# Interface edits to a nanobody directed at ribosomal protein uL29

The nanobody covered a helical surface of the large ribosomal subunit protein uL29, where nonpolar and aromatic side chains lay among acidic and basic ones. All structures and outcomes described here were computed rather than measured, with each design judged at its predicted interface.

Target sequence: MSAGTKASELRELGDEELLAKLREAKEELFNLRFQAATGQLENHGRLKAVRKDIARIYTLMRERELGIETVESA

Starting nanobody: EVQLVESGGRLVRTGGSLRLSCAASGLTSDDYLASWFRQAPGKEREVVADITVSRGITWHADFVKGRFTISRDNAKNTVYLQMNSLKPEDTAVYYCARERIGPPDGEEHWGQGTQVTVSS

The predicted pose of the binder on its target:
Amino acid sequence: MSAGTKASELRELGDEELLAKLREAKEELFNLRFQAATGQLENHGRLKAVRKDIARIYTLMRERELGIETVESA
Amino acid sequence: EVQLVESGGRLVRTGGSLRLSCAASGLTSDDYLASWFRQAPGKEREVVADITVSRGITWHADFVKGRFTISRDNAKNTVYLQMNSLKPEDTAVYYCARERIGPPDGEEHWGQGTQVTVSS
């Protein structure tokens, strides 16, 4: 799914799927940052959208540690 | 002050095995994503594998599936990369990283890298 995925859609993903989504987004962010640094980036809005997706995914991962899980192991 | 120290990189022959270690100090929680990356001369840095430190959920890149396995030992605050069936194209500097699961572009820590060289 493209960047800009709504939080409600992300909440339907299991832990492994969410981690895979995170890795996918982080890879795209890395490529976009490289393109920006070399002057090759055409769509700067894409960079911001991917950062937003990463933030949403991280937020859900923290919520699952605190809200969905029992007390996490120390 | 978080410090990550990689170890275990060396010269091995094709088909050989290595285990890389990444010991962390200064961490006060386990809400990190731990990762291994590699960078060969003249190539872009690429992600090899991820593990969520707290819950142990893993991801491996397709080019290493079946050969490399990420793991962790939270008692030792250490993340490992078991590398089997090594090929010359696995030659690279391997870096470990930890990123806090949370704010975007937040806390991120990197090791200095350890060289893996696979000869024919």
């Amino acid at each position: 799914m493209s960047a800009g995925t709504k939080a409600s859609e992300l909440r339907e993903l299991g832990d492994e799927e969410l981690l895979a989504k995170l890795r996918e987004a982080k890879e795209e962010l890395f490529n976009l940052r490289f393109q920006a640094a070399t002057g090759q980036l055409e769509n700067h809005g894409r960079l911001k959208a991917v950062r937003k997706d990463i933030a949403r995914i991280y937020t859900l991962m923290r919520e699952r540690e605190l809200g969905i899980e029992t007390v996490e192991s120390a | 002050e978080v410090q990550l120290v990689e170890s275990g990189g060396r010269l091995v022959r094709t088909g050989g095995s290595l285990r890389l270690s990444c010991a962390a100090s200064g961490l006060t929680s386990d809400d990190y994503l731990a990762s291994w990356f590699r960078q060969a001369p003249g190539k872009e840095r690429e992600v090899v594998a991820d593990i969520t430190v707290s819950r142990g959920i893993t991801w491996h890149a397709d080019f290493v599936k079946g050969r490399f396995t990420i793991s962790r030992d939270n008692a030792k605050n250490t993340v490992y990369l078991q590398m089997n069936s090594l090929k010359p194209e696995d030659t690279a500097v391997y870096y470990c990283a930890r990123e806090r699961i949370g704010p975007p572009d937040g806390e991120e820590h990197w090791g200095q890298g350890t060289q893996v060289t696979v000869s024919s």

Numbering is sequential along each chain and follows no antibody scheme. In the starting model, binder Ile57 and Trp59 of CDR2 lay around target Leu19, and Ile101 of CDR3 rested against target Met61 and Arg62. Binder Asp31, Asp50, Arg55 and Glu99 formed salt bridges with target Arg62, Arg23, Asp15 and Lys26, respectively. Each candidate was made from, and compared with, the incumbent, meaning the best design up to that point.

## 1. R55F/T58K/E99I/D105G

Predicted affinity for the R55F/T58K/E99I/D105G variant fell sharply, and the starting design was retained. Nonpolar side chains replaced binder Arg55 and Glu99, the charged partners of target Asp15 and Lys26, whereas binder Thr58 and Asp105 had made little or no contact. Lost charge pairing was a plausible cause, but the candidate could not be placed reliably and no edit was isolated.

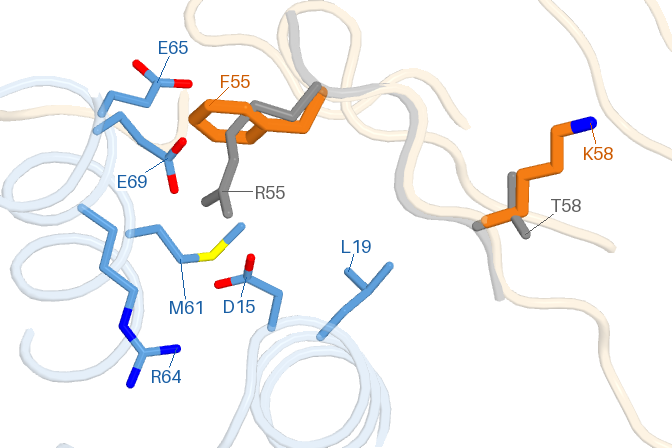
R55F/T58K laid onto the earlier pose near target Asp15, Leu19 and Glu65, with old side chains gray, new ones orange and target residues blue. The close-ups each come from a single predicted structure, whose polar contacts are dashed; the text goes by what most predictions agree on, which may be fewer bonds.

## 2. D30G/R55F/E99I/P103A

With D30G/R55F/E99I/P103A in place, the target was predicted to be engaged far worse than by the incumbent. Binder Asp30 and Pro103 had lacked stable contacts, so suspicion fell on the two edits shared with the preceding candidate. No dependable pose was available to check this inference.

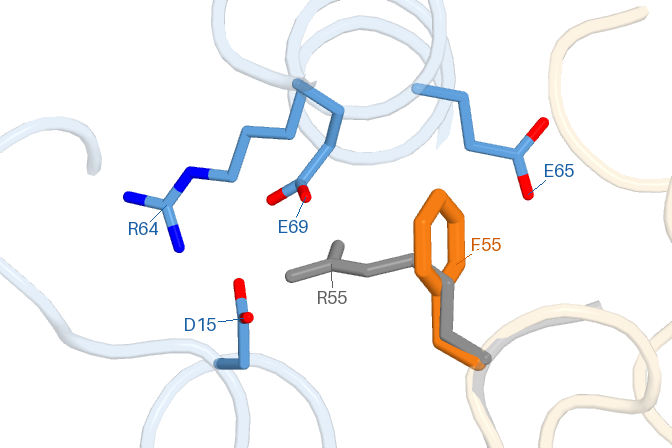
R55F laid onto the earlier pose, with target Asp15, Arg64 and Glu65.

## 3. L33Y

Modelled binding dropped with L33Y, and the edit was discarded. Binder Leu33 in CDR1 had only grazed target Leu19, Leu22 and Tyr58. A larger ring bearing a hydroxyl may have fitted this space poorly, although its placement was uncertain.

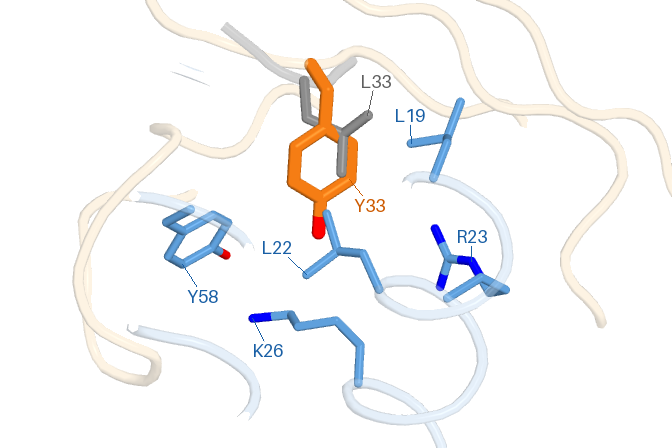
L33Y beside target Leu19, Leu22 and Tyr58.

## 4. W59I/G102M

Predicted affinity for the W59I/G102M variant went down steeply. Binder Trp59 had spread over target Leu19, Ala20 and Arg23, an area that isoleucine would struggle to cover. Methionine also added bulk where binder Gly102 had skirted target Tyr58 and Arg62. Either change could have been responsible, and no trustworthy pose emerged.

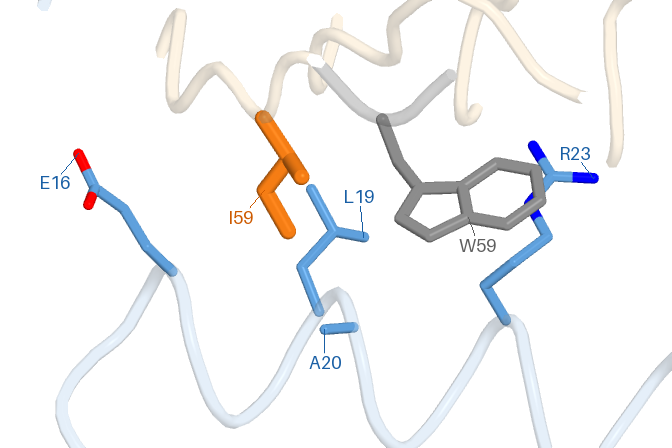
W59I beside target Leu19, Ala20 and Arg23.

## 5. D30R/I57V

With D30R/I57V, predicted engagement improved, and this candidate became the incumbent. Binder Val57 kept the contacts of isoleucine with target Asp15, Glu16 and Leu19 despite its smaller size. In CDR1, Arg30 brushed target Glu65, while binder Arg55 gained a hydrogen bond to the backbone of target Arg64. A positive charge may have suited the nearby glutamate, but neither edit was tested alone.

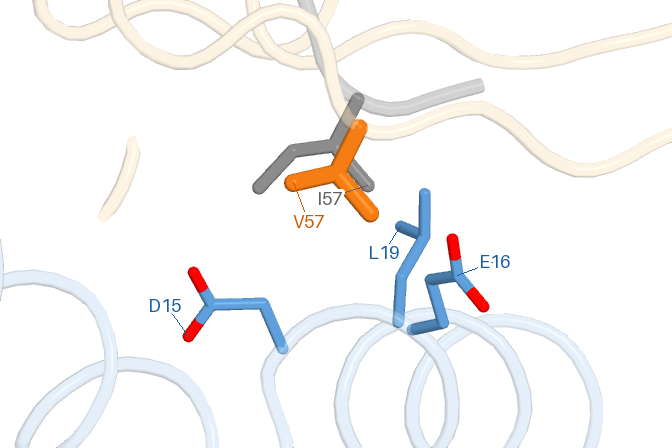
I57V beside target Asp15, Glu16 and Leu19.

## 6. R55M

Given R55M, computed binding dropped heavily, and the edit was not kept. Binder Arg55 had paired with target Asp15, hydrogen-bonded to the target Arg64 backbone and leaned on target Glu65. Methionine offers a long chain without the charge or hydrogen-bond donors, which suggested that this particular incumbent relied on those polar links. The new pose was unresolved.

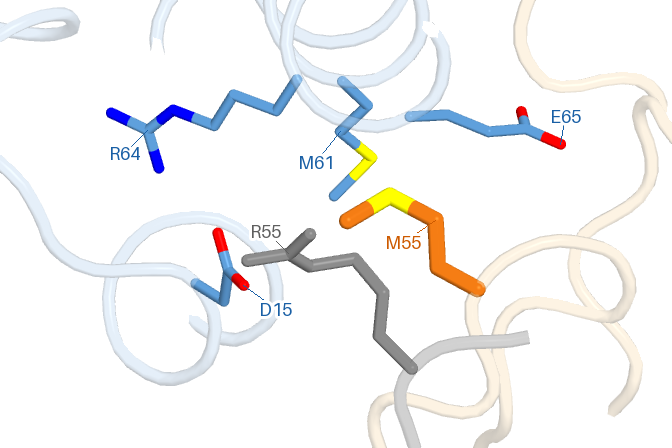
R55M beside target Asp15, Arg64 and Glu65.

## 7. S54R

Predicted affinity for the S54R variant stayed about the same, so the incumbent stood. Binder Ser54 in CDR2 had scarcely reached target Glu65, whereas arginine lay against it and hydrogen-bonded to its backbone. The added contacts brought no evident benefit.

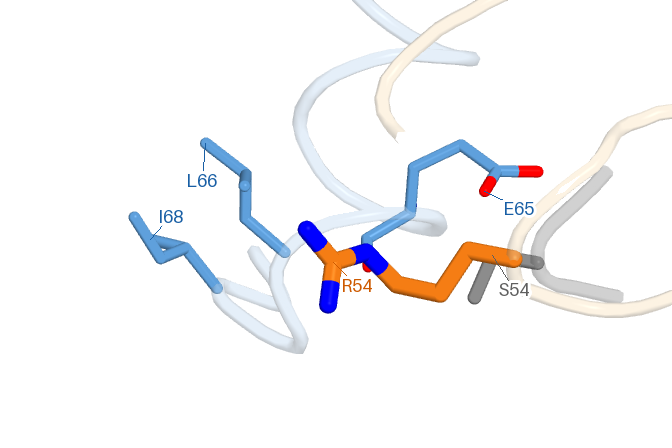
S54R beside target Glu65, Leu66 and Ile68.

## 8. D31H/T52W/R55Y/I101Y

With D31H/T52W/R55Y/I101Y in place, modelled engagement was far poorer than the incumbent's. The edits removed the binder's salt-bridge partners for target Arg62 and Asp15 and put rings into all three CDRs. Crowding near target Met61 may have compounded the lost charges, but without a reliable pose the causes could not be separated.

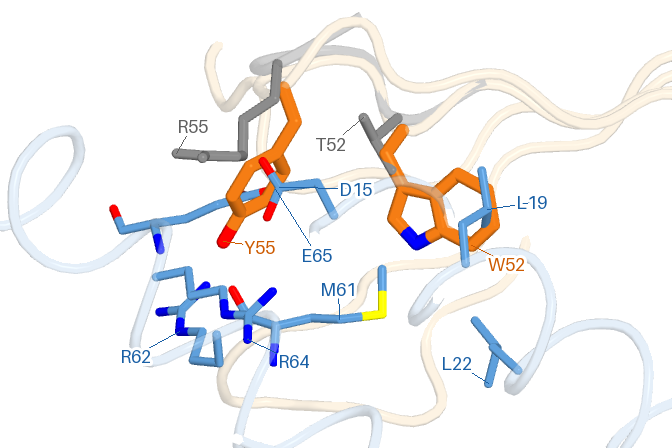
R55Y/T52W laid onto the earlier pose, with target Asp15, Met61, Arg64 and Glu65.

## 9. V57F

Predicted binding declined with V57F, and valine was retained. Binder Val57 had touched target Asp15, Glu16 and Leu19, but phenylalanine kept only the Asp15 contact. Since isoleucine had also covered the whole patch, the site appeared to prefer a branched aliphatic side chain to a rigid ring.

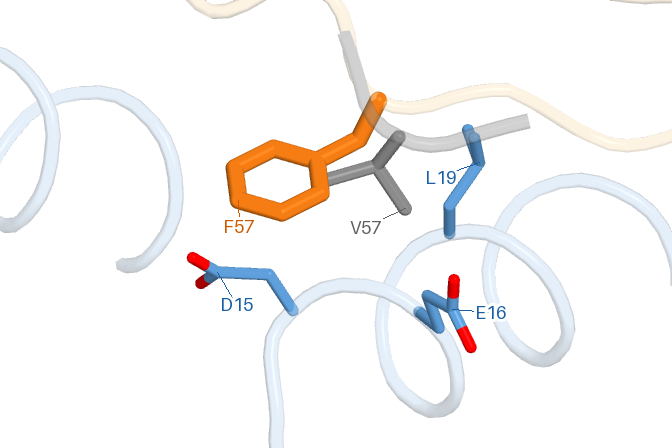
V57F beside target Asp15, Glu16 and Leu19.

## 10. I101S

Computed affinity for the I101S variant was essentially unchanged, and the edit was not adopted. Serine gave up the packing of binder Ile101 against target Tyr58 and Met61, and the pose shifted. Binder Asp31 lost its salt bridge to target Arg62, but binder Arg100 also escaped that like charge. Binder Tyr32 met target Tyr58, and binder Asp105 paired with target Arg33 and Arg51. These gains probably offset the losses.

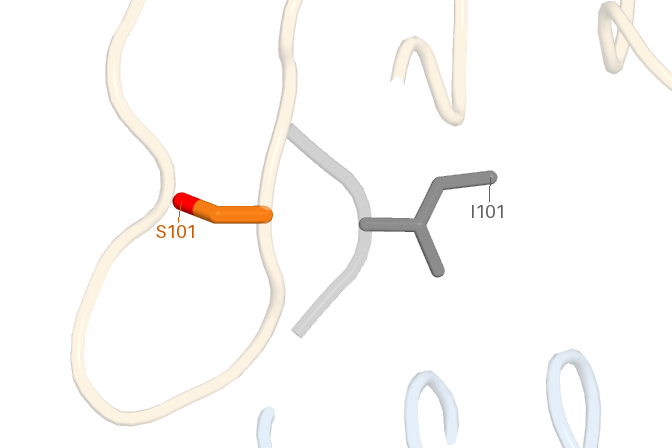
I101S with the old binder laid onto the new pose and no target residue near enough to draw.

## 11. D31Y

With D31Y, the target was predicted to be engaged about as well as by the incumbent, which remained in place. Binder residue 31 exchanged its salt bridge with target Arg62 for packing against target Glu65 and Leu66. That ion pair therefore seemed replaceable.

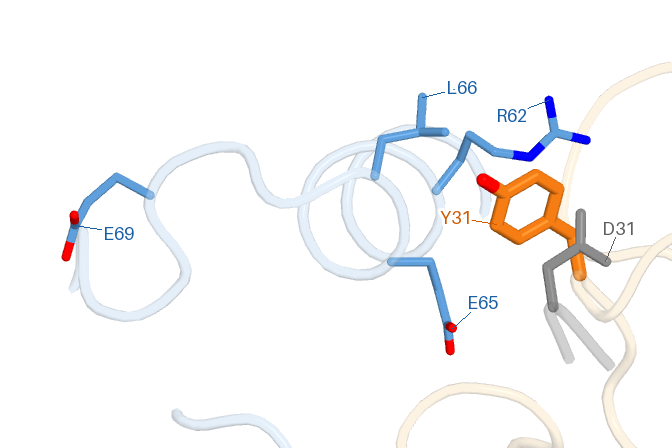
D31Y beside target Arg62, Glu65 and Leu66.

## 12. R55K/T58V/E99R/R100Y

Given R55K/T58V/E99R/R100Y, modelled binding fell far below the incumbent's. Lysine preserved the charge at binder position 55, and R100Y removed a like charge near target Arg62. E99R, however, turned the partner of target Lys26 positive. Repulsion there was one possible explanation, though the edits were confounded and the geometry was uncertain.

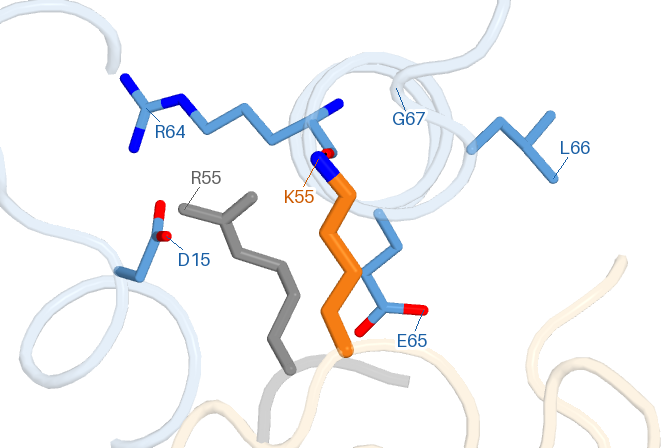
R55K beside target Asp15, Arg64 and Glu65.

## 13. R55D

Predicted affinity for the R55D variant went down sharply. A short acidic side chain replaced the binder arginine that had reached target Asp15 and Glu65. Attraction probably gave way to repulsion, although the complex could not be modelled with confidence.

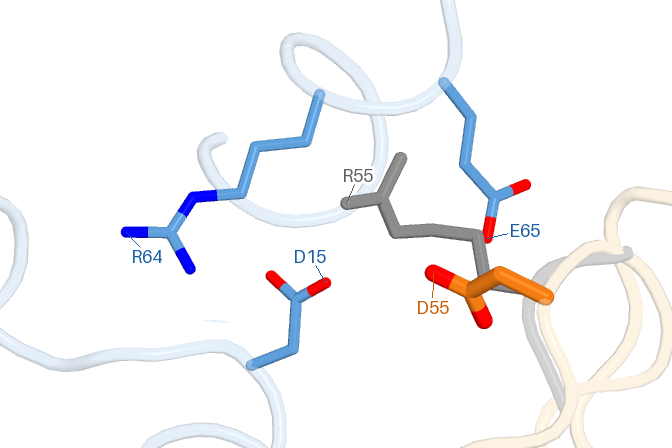
R55D laid onto the earlier pose, with target Asp15, Arg64 and Glu65.

## 14. E99I/G102L

With E99I/G102L in place, computed engagement was much weaker, and the incumbent again stood. Isoleucine could reproduce neither the salt bridge from binder Glu99 to target Lys26 nor its hydrogen bond to target Tyr58. Leucine in place of binder Gly102 may also have crowded or stiffened CDR3. No credible pose distinguished these possibilities.

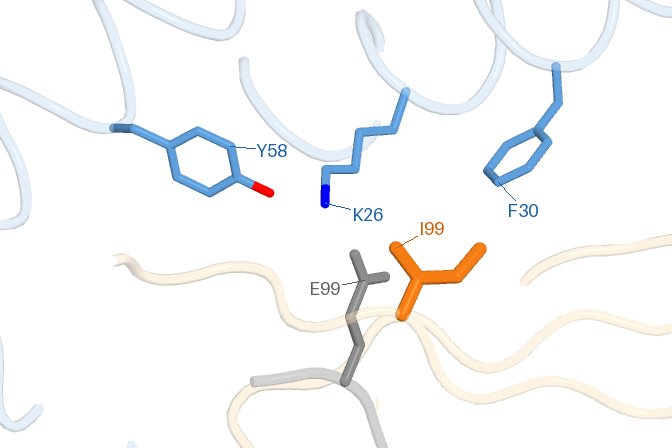
E99I beside target Lys26, Phe30 and Tyr58.

## 15. D50A/S54W

Predicted binding dropped with D50A/S54W, and both edits were set aside. Binder residue 50 lost its salt bridge to target Arg23, and both it and binder Val57 loosened from target Leu19. Binder Leu33 moved against that leucine, while binder Val53, Trp54 and Arg55 made backbone hydrogen bonds to target Glu65. The new contacts apparently did not repay the losses.

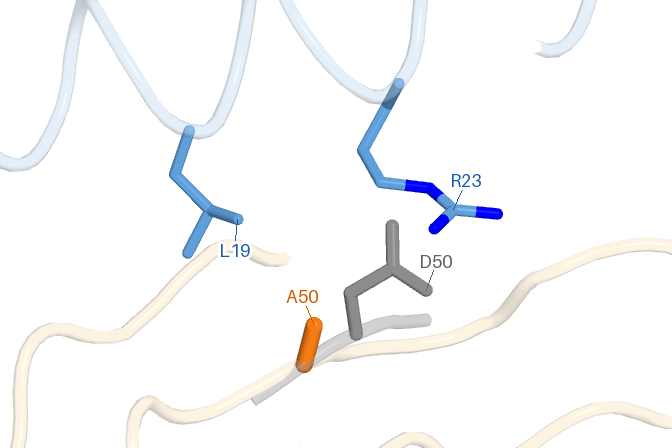
D50A beside target Leu19 and Arg23.

## 16. I101F

Predicted affinity for the I101F variant went up, making it the incumbent. Binder Phe101 kept the packing against target Tyr58 and Met61 and extended it to target Arg62. Further along CDR3, Pro104 settled against target Leu29, Arg51 and Ile54. Serine had been tolerated at binder position 101, so the ring seemed to add useful surface and reseat the loop without being essential.

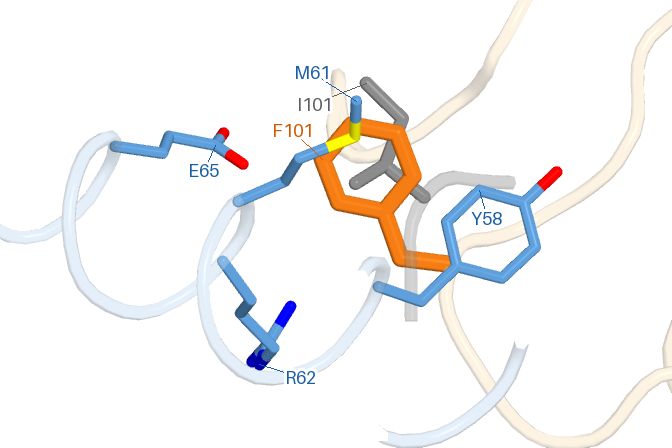
I101F beside target Tyr58, Met61 and Arg62.

## 17. P103S

With P103S, the target was predicted to be engaged less well, and proline was retained. Binder Pro103 had made no persistent contact, and serine only grazed target Tyr58. The contacts did not explain the decline, though proline may have helped to shape CDR3.

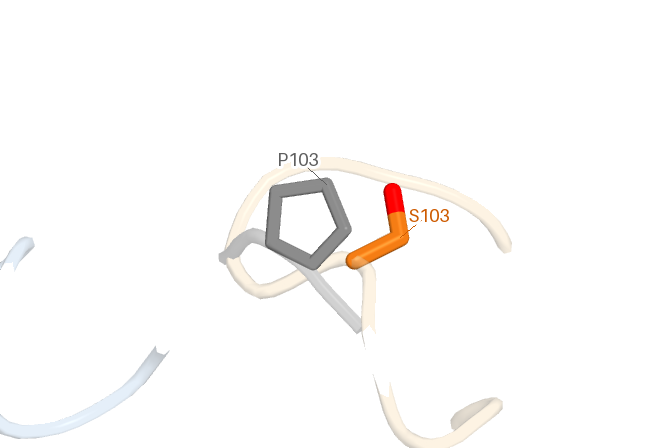
P103S, with no target residue near enough to draw.

## 18. D31N/R55V/F101I/P104V

Given D31N/R55V/F101I/P104V, computed binding fell steeply, leaving the incumbent unchanged. Binder Asn31 and Val55 lacked the salt bridges to target Arg62 and Asp15, and Val55 touched target Glu65 instead of Arg64. Binder Ile101 still covered target Tyr58, Met61 and Arg62, and binder Val104 met target Arg51, Ile54 and Ala55, but binder Glu99 no longer packed against target Tyr58. No single edit could be blamed.

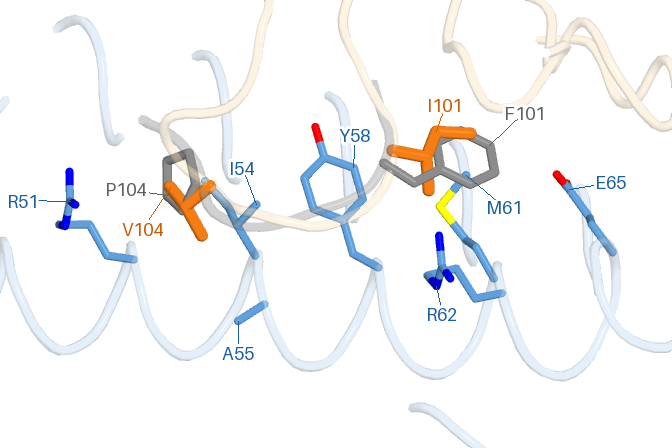
P104V/F101I beside target Arg51, Ile54, Tyr58, Met61 and Arg62.

## 19. D31G/V53L/R55M/P104A

Predicted affinity for the D31G/V53L/R55M/P104A variant rose, and it became the incumbent. The salt bridges from binder positions 31 and 55 were lost, but Gly31 made a backbone hydrogen bond to target Glu65, and Met55 lay along target Arg64 and Glu65. Binder Ala104 kept contact with target Arg51 and Ile54, while binder Leu53 had no stable partner. R55M alone had been very damaging in candidate 6, so its effect apparently depended on the accompanying edits or on binder Phe101. The contacts did not reveal which change produced the gain.

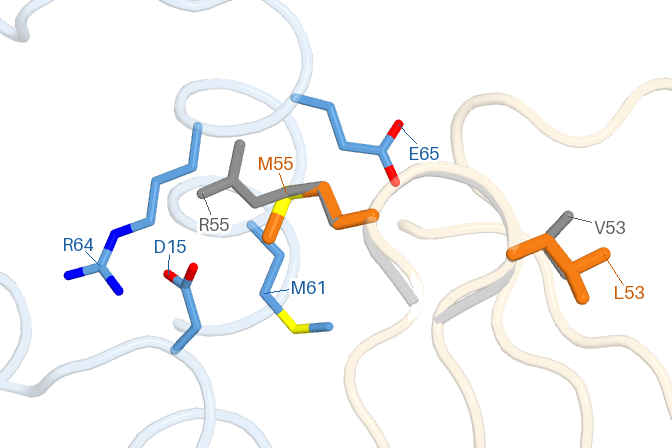
R55M/V53L with target Asp15, Met61, Arg64 and Glu65.

## The resulting design and the target's preferences

Candidate 19 was the best overall and was predicted to bind far better than the starting nanobody, with a confidently modelled interface. It carried D30R/D31G/V53L/R55M/I57V/I101F/P104A.

Final nanobody: EVQLVESGGRLVRTGGSLRLSCAASGLTSRGYLASWFRQAPGKEREVVADITLSMGVTWHADFVKGRFTISRDNAKNTVYLQMNSLKPEDTAVYYCARERFGPADGEEHWGQGTQVTVSS

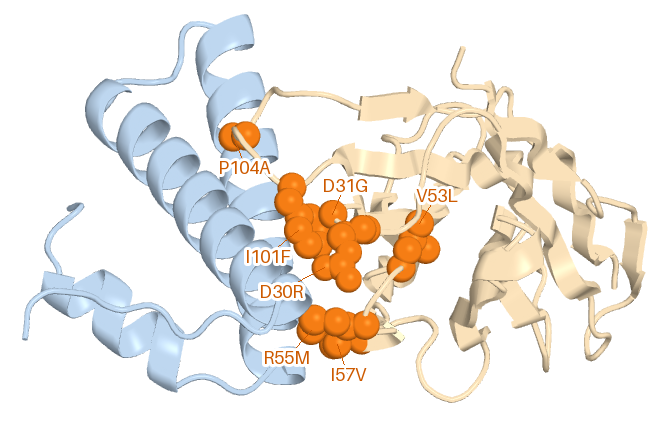
The whole final complex, with the target pale blue, the binder pale orange and side chains that differ from the start as orange spheres.

The predictions favored a binder that covered two nonpolar patches. Around target Leu19, they preferred a compact branched residue at binder position 57 alongside the broad ring of Trp59. Over target Tyr58, Met61 and Arg62, they preferred phenylalanine at binder position 101. Acidic side chains complemented the neighboring basic surface: binder Asp50 paired with target Arg23, binder Glu99 with target Lys26, and binder Asp105 with target Arg33 and Arg51, although none of these acids was edited alone.

Near target Arg64 and Glu65, the models favored a long side chain at binder position 55, either arginine or, in the final context only, methionine. Binder positions 31 and 54 were more permissive, and alanine sufficed at 104. Among binder changes, the predictions argued against aspartate at 55, a bulky ring at 33 or 57 and serine in place of Pro103, and, on the evidence of combined edits only, against replacing Asp50, Trp59, Glu99 or Gly102.